# Swaps in a minibinder against a bacterial VOC family protein

The target was a bacterial VOC family protein.

Target sequence: MTKLNTYLNFAGNTEEAFNFYKSVFGGELTPIVRFKDMPMEGVKIPKEDENKVMHVGLPIGNDQMLMATDTLESLGQKLVQGNNVYISVHPNIFKV

Starting minibinder: SRLYRILSVQALNIKTGKPSEDVKNKLKDATVEVDDDGRVRFFDKDGKQVFDADIVVNLFDPDKDGRKPMLQAHVMEDGEEVFVPALLELLN

This is the structural model for those sequences.
């Protein structure tokens, strides 16, 4: 069966957004990896960006995952918000 | 299509948050091809394609002279999903 994983880009608030998504969908975030946790040769991360999220995921059921990264304008990464994609999520599974 | 050299790469098992040395080693001195449809392929130092074609990517184009593109890809290795951030250099 085809599965859809959603990969999101944020301007620096990925961690806050994913804590909210966790409160809605339940489950656990994958280990949050920050830019300071994965140094790369030839890439200098400014102090203001070091704690931003390089990768996080949240399993949301049916073997599907939300994932995200913070875009770093300091590295020339530009976040462009459009209006041509909307994702409707229907959380109909509640486990207590 | 565009062809890039990988200048620098890391590899991270997304479930554990730990390095994936096998993936990192496969991508040492590797190249990346991005076709007109946005499909990404990796080729190792010997020119052999590695990983399956179902690779999820972000490719960040720089907005300033002299900056290198950054790729963020997901590949599968031994049934595990691995996050691959890479600094690229355009070859063509």
């Amino acid at each position: 069966m085809t599965k859809l994983n959603t990969y999101l880009n944020f301007a620096g608030n990925t961690e806050e957004a994913f804590n909210f998504y966790k409160s809605v969908f339940g489950g656990e975030l994958t280990p949050i990896v920050r830019f300071k946790d994965m140094p790369m040769e030839g890439v200098k991360i400014p102090k203001e960006d070091e704690n931003k999220v390089m990768h996080v995921g949240l399993p949301i059921g049916n073997d599907q995952m939300l994932m995200a990264t913070d875009t770093l304008e300091s590295l020339g990464q530009k976040l462009v918000q459009g209006n041509n994609v909307y994702i409707s999520v229907h959380p109909n599974i509640f486990k207590v | 299509s565009r062809l890039y050299r990988i200048l620098s790469v890391q590899a991270l098992n997304i479930k554990t948050g730990k390095p994936s040395e096998d993936v990192k080693n496969k991508l040492k001195d590797a190249t990346v091809e991005v076709d007109d449809d946005g499909r990404v392929r990796f080729f190792d130092k010997d020119g052999k394609q590695v990983f399956d074609a179902d690779i999820v990517v972000n490719l960040f184009d720089p907005d300033k002279d002299g900056r290198k593109p950054m790729l963020q890809a997901h590949v599968m290795e031994d049934g595990e999903e691995v996050f691959v951030p890479a600094l690229l250099e355009l070859l063509n």

All structures and binding effects described here came from computation, and none was measured.

Trial 1. A11G and L12H were made in strand 1 of the starting design, the first reference. A11 only grazed target M38, while L12 packed against target V33 and M38. The variant ranked lower. H12 kept both partners, but binder N58 lost its hydrogen bond to target N9 and binder F60 left target T71. A polar ring may have suited this nonpolar patch poorly, or glycine may have loosened the strand.

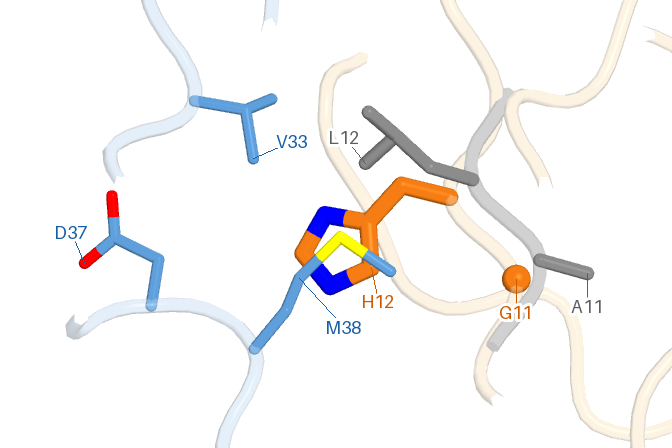
L12H and A11G near target V33, D37 and M38, with old side chains gray, new ones orange and target residues blue. Here and below, any dashes link polar atoms that lie close in one sampled model; the text follows the consensus of the predictions, so the two can differ.

Trial 2. L87F replaced a strand 7 leucine that rested on target G42 and V43. It was predicted to be deleterious. F87 lay on target M40 and V43, while binder Q10 lost M40 and the contacts with target N9 and T71 disappeared. The larger ring probably shifted the fit against this loop.

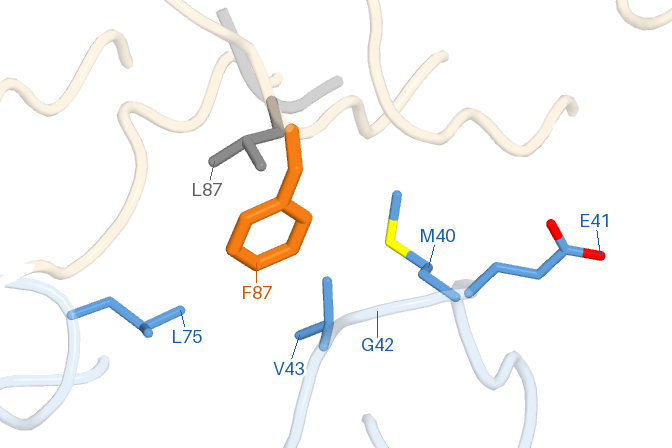
L87F beside target M40, E41, G42, V43 and L75.

Trial 3. F60Y and R67K were tested together. F60, in strand 5, touched target T71 and Q77; the loop residue R67 hydrogen-bonded to the backbone of target S74 and lay along L75 and G76. The ranking was essentially unchanged. Y60 retained Q77, and K67 retained the hydrogen bond and L75, so these conservative swaps seemed to preserve what mattered.

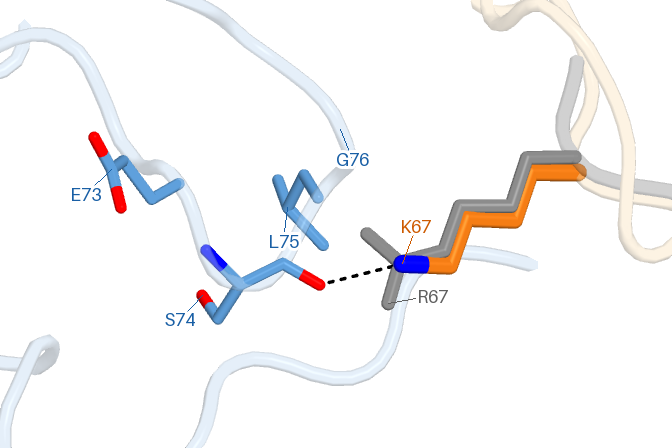
R67K beside target E73, S74, L75 and G76.

Trial 4. V9A in strand 1 was paired with A86E in strand 7, both at residues that merely brushed target M40. The variant was far inferior by the score. It could not be placed reliably on the target. Such faint contacts did not explain the loss, though a smaller side chain or a new charge might have disturbed the binder's sheet.

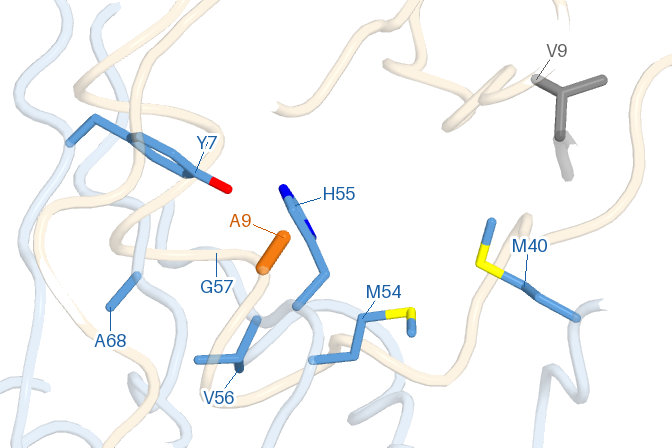
V9A overlaid on the earlier design's pose, with target Y7, M40, M54, H55, V56, G57 and A68.

Trial 5. D61G removed a strand 5 side chain that had no lasting contact with the target. The swap was predicted to be neutral. G61 also made none, consistent with a position outside the interface.

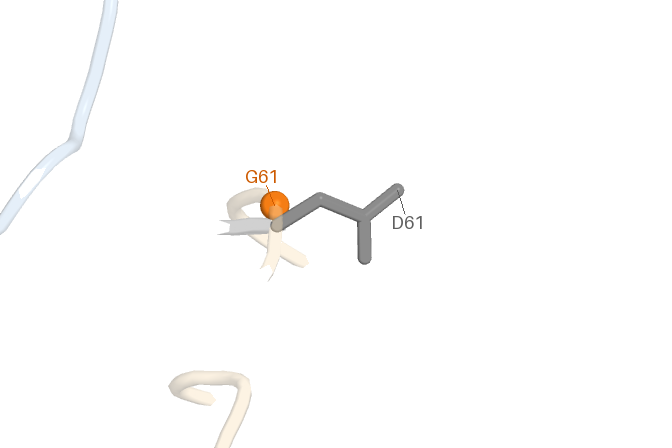
D61G, with no target residue near enough to draw.

Trial 6. G17P and P62G altered loop residues at the fringes of target P31 and G76, respectively. This pair was predicted to weaken binding greatly. No dependable pose emerged. Proline restricts the backbone and glycine frees it, so altered loop shapes were a plausible cause.

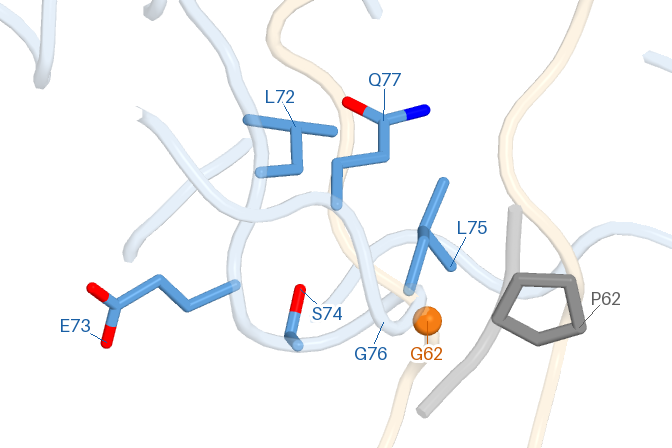
P62G overlaid on the earlier design's pose, beside target residues L72 to Q77.

Trial 7. L12F was combined with Q72H. L12 sat on target V33 and M38, and Q72, in strand 6, on target T69. The variant ranked higher and became the reference. F12 kept the old partners and extended to target M54 and H55, while H72 stayed on T69. A large nonpolar ring probably filled this patch more fully, although neither swap was tested alone.

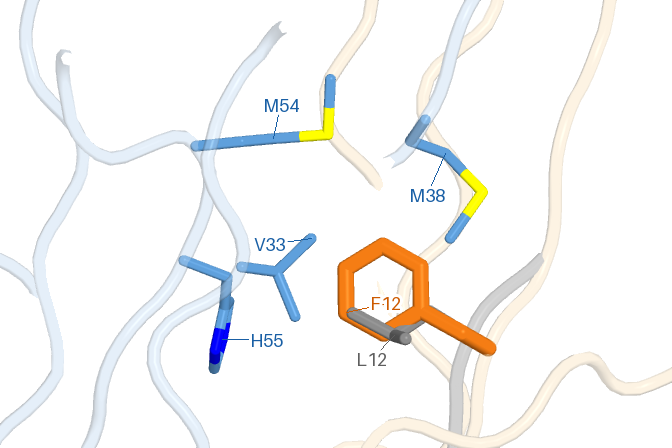
L12F among target V33, M38, M54 and H55.

Trial 8. I14V, G17W, N58I and M70F came together. In the reference, loop residue I14 packed against target H55, G17 skimmed target P31, N58 in strand 5 hydrogen-bonded to target N9, and M70 in strand 6 lay on target M40 and V43. The combination ranked far lower. It gave no trustworthy pose. Removing the polar group at 58 or crowding the loop at 17 could have been responsible, but the effects were inseparable.

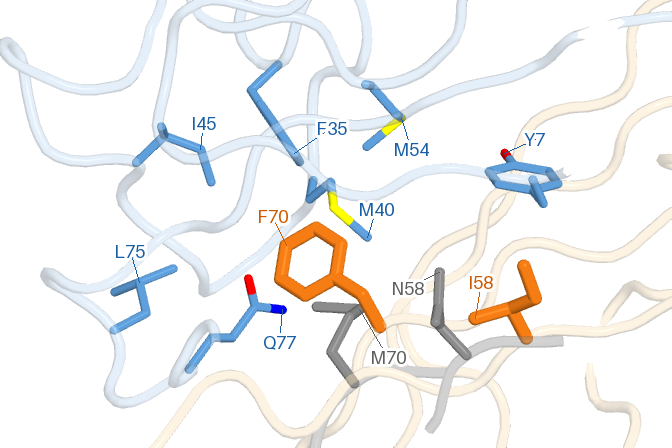
M70F and N58I with target Y7, F35, M40, I45, M54, L75 and Q77.

Trial 9. I14L and G17H changed the loop residues that sat on target H55 and just reached target P31. The result was inferior by the score. H17 settled on P31 and binder H72 gained a hydrogen bond to target T69, but L14 hardly reached H55. Binder F12 also lost target M54 and H55, and binder M70 lost target V43, which apparently outweighed the gains.

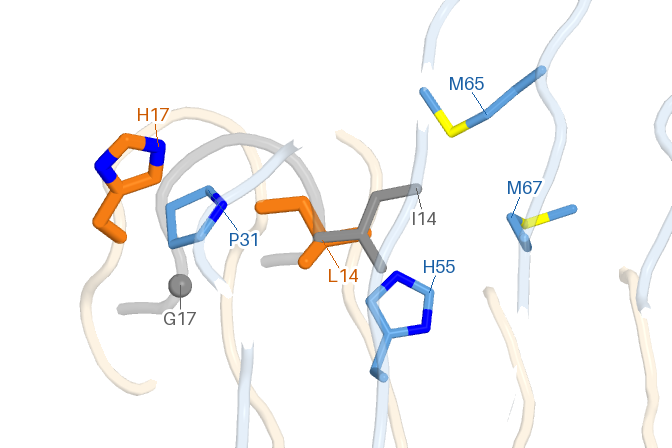
I14L and G17H near target P31, H55, M65 and M67.

Trial 10. M70F was tried alone, replacing the methionine against target M40 and V43. It ranked about level with the reference, which was retained. F70 added target L75, and binder R67 gained contacts nearby, while binder S8 stopped packing against target E41. The ring was tolerated, so it was unlikely to have caused the trial 8 result by itself.

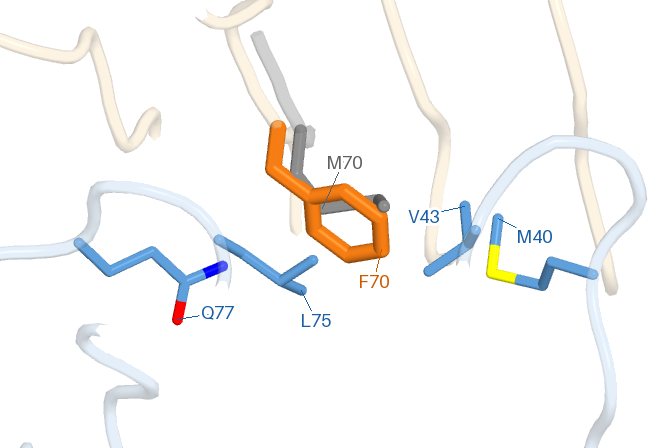
M70F with target M40, V43, L75 and Q77.

Trial 11. P85W replaced a strand 7 proline that touched target M40 and M54. The swap was predicted to strengthen binding and was carried forward. W85 kept both methionines and reached target F35 and V43. Binder S8 and P19 picked up target M40 and M38, respectively, although the N58 hydrogen bond to target N9 was among the losses. The broad indole probably filled a hydrophobic hollow that proline had left partly empty.

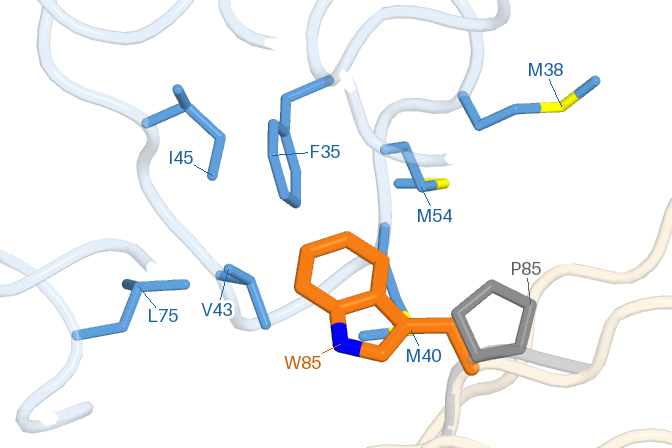
P85W among target F35, M38, M40, V43, I45, M54 and L75.

Trial 12. A86Y enlarged the next residue in strand 7, which was only marginally in contact with target M40. This ranked below the reference. Y86 gained nothing, while binder S8 and L87 lost their packing against target E41 and G42. Neighboring strand residues usually face opposite ways, so the effect was probably indirect.

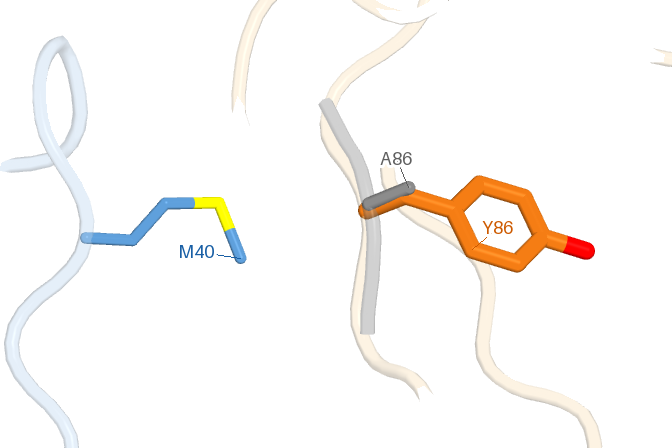
A86Y near target M40.

Trial 13. D65L exchanged a loop aspartate that made no persistent target contact. Predicted binding was about the same. L65 likewise found no partner, which presumably left its hydrophobic surface unused.

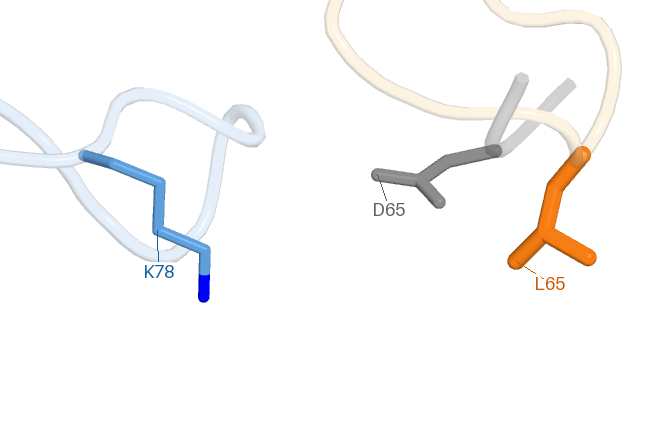
D65L with target K78.

Trial 14. G17V was paired with F83I. G17 lay at the edge of target P31, V33 and M38, and F83, in strand 7, packed against target M54 and H55. The pair was predicted to be deleterious. V17 pressed on P31 and V33, binder I14 gained a backbone hydrogen bond to H55, and binder K15 formed a salt bridge with target D63. However, I83 lost M54 and binder P19 lost M38, suggesting that the new contacts could not replace this nonpolar packing.

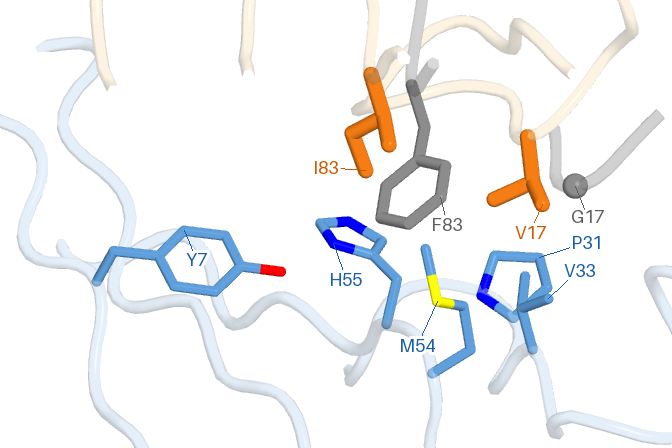
F83I and G17V with target Y7, P31, V33, M54 and H55.

Trial 15. S8A, F12L, R67Y and F83Y were made at once. S8, in strand 1, touched target M40 and E41 and hydrogen-bonded to the E41 backbone. F12 covered target V33, M38, M54 and H55, R67 lay on target L75 and G76, and F83 on M54 and H55. The variant ranked lower. A8 lost E41 and its hydrogen bond, L12 lost M54, and Y67 lost L75, whereas Y83 kept its partners. Any of these losses could have contributed.

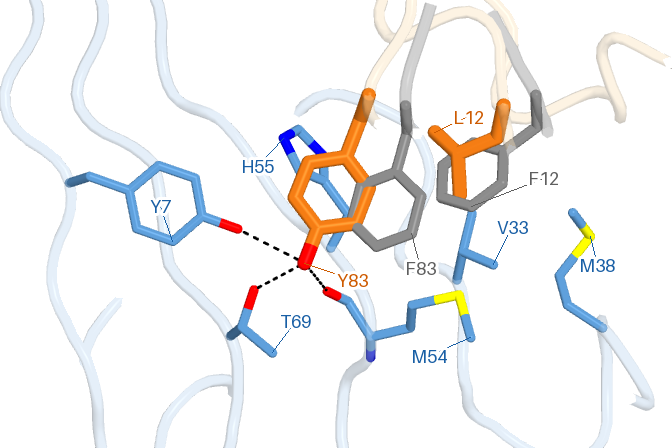
F12L and F83Y with target Y7, V33, M38, M54, H55 and T69.

Trial 16. I14T came with H72Q, a return to the starting residue. I14 rested on target H55, and H72 by then packed against and hydrogen-bonded to target Y7. The variant was superior by the score and became the reference. T14 stayed on H55, Q72 made only glancing contacts, and binder W85 gained target M38. Threonine may have suited the polar histidine, but the contacts did not clearly explain the gain.

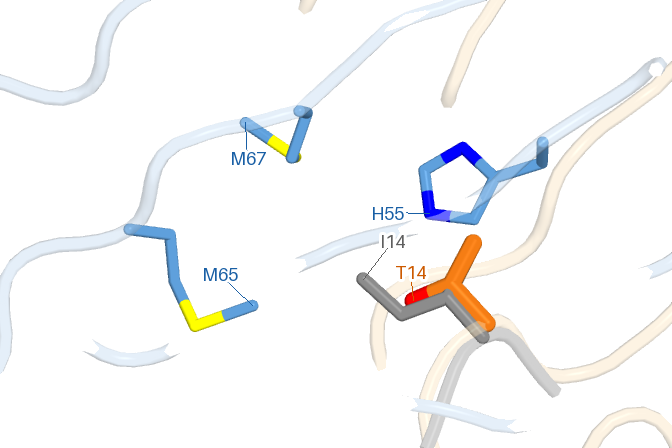
I14T near target H55, M65 and M67.

Trial 17. F60Y, P62M, P69A and M70I were combined. F60 lay on target L75 and G76 and M70 on target V43 and L75, while neither proline had a regular target partner. The set was predicted to be beneficial and was kept. Y60 added target Q77, M62 and I70 touched the target only lightly, and A69 stayed clear. Binder N58 and Q72 gained hydrogen bonds to target N9 and T69, respectively, though binder R67 lost its bond to target S74. The strands may have seated better, but no single swap could be credited.

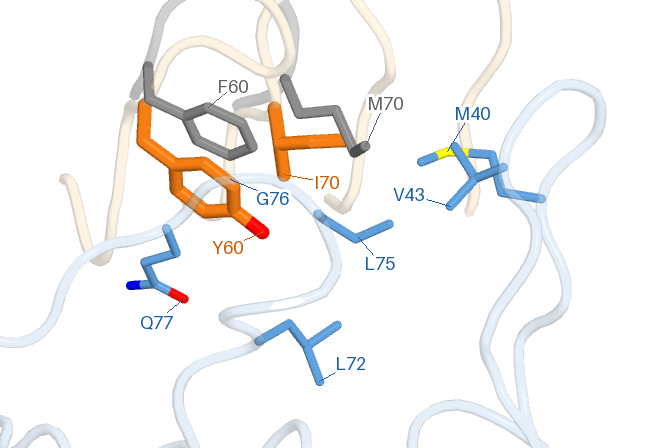
F60Y and M70I with target M40, V43, L72, L75, G76 and Q77.

The trial 17 design was the best overall. It ranked far above the start, had a confidently predicted interface, and carried L12F, I14T, F60Y, P62M, P69A, M70I and P85W.

Final design: SRLYRILSVQAFNTKTGKPSEDVKNKLKDATVEVDDDGRVRFFDKDGKQVFDADIVVNLYDMDKDGRKAILQAHVMEDGEEVFVWALLELLN

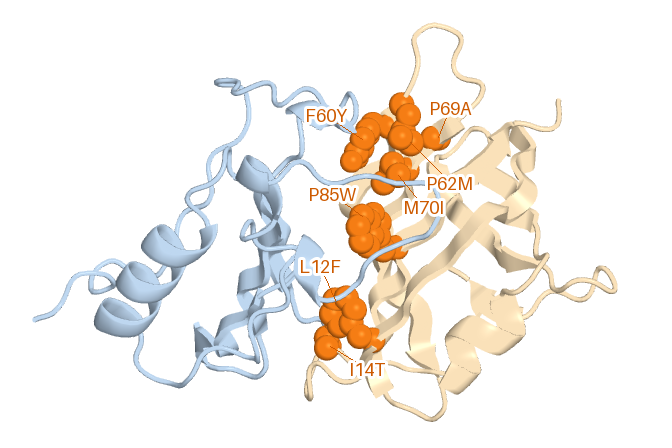
The final complex, with the target pale blue, the binder pale orange and side chains that differ from the start as orange spheres.

The predictions favored aromatic side chains on the target's methionine-rich surface. The clearest case was binder W85, which finally covered target F35, M38, M40, I45 and M54. Binder F12 covered target V33, M38, M54 and H55, with binder F83 sharing the last two. Leucine was preferred to phenylalanine at binder position 87, against target M40, G42 and V43.

Around this core, the best design used polar side chains. Binder S8 and Q10 hydrogen-bonded to the backbone of target E41 and P39, binder N58 to target N9 and Q77, and binder Q72 to target T69. Binder T14 met target H55, binder Y60 lay along target L75 to Q77, and binder I55 and V57 supplied nonpolar packing against target Y7.

The predictions argued against extra bulk at binder positions 86 and 87, and against swaps that gave up packing on target M54. Every variant that replaced binder G17 ranked lower, although each carried other swaps too. The swaps at binder positions 61 and 65, away from the interface, made little predicted difference.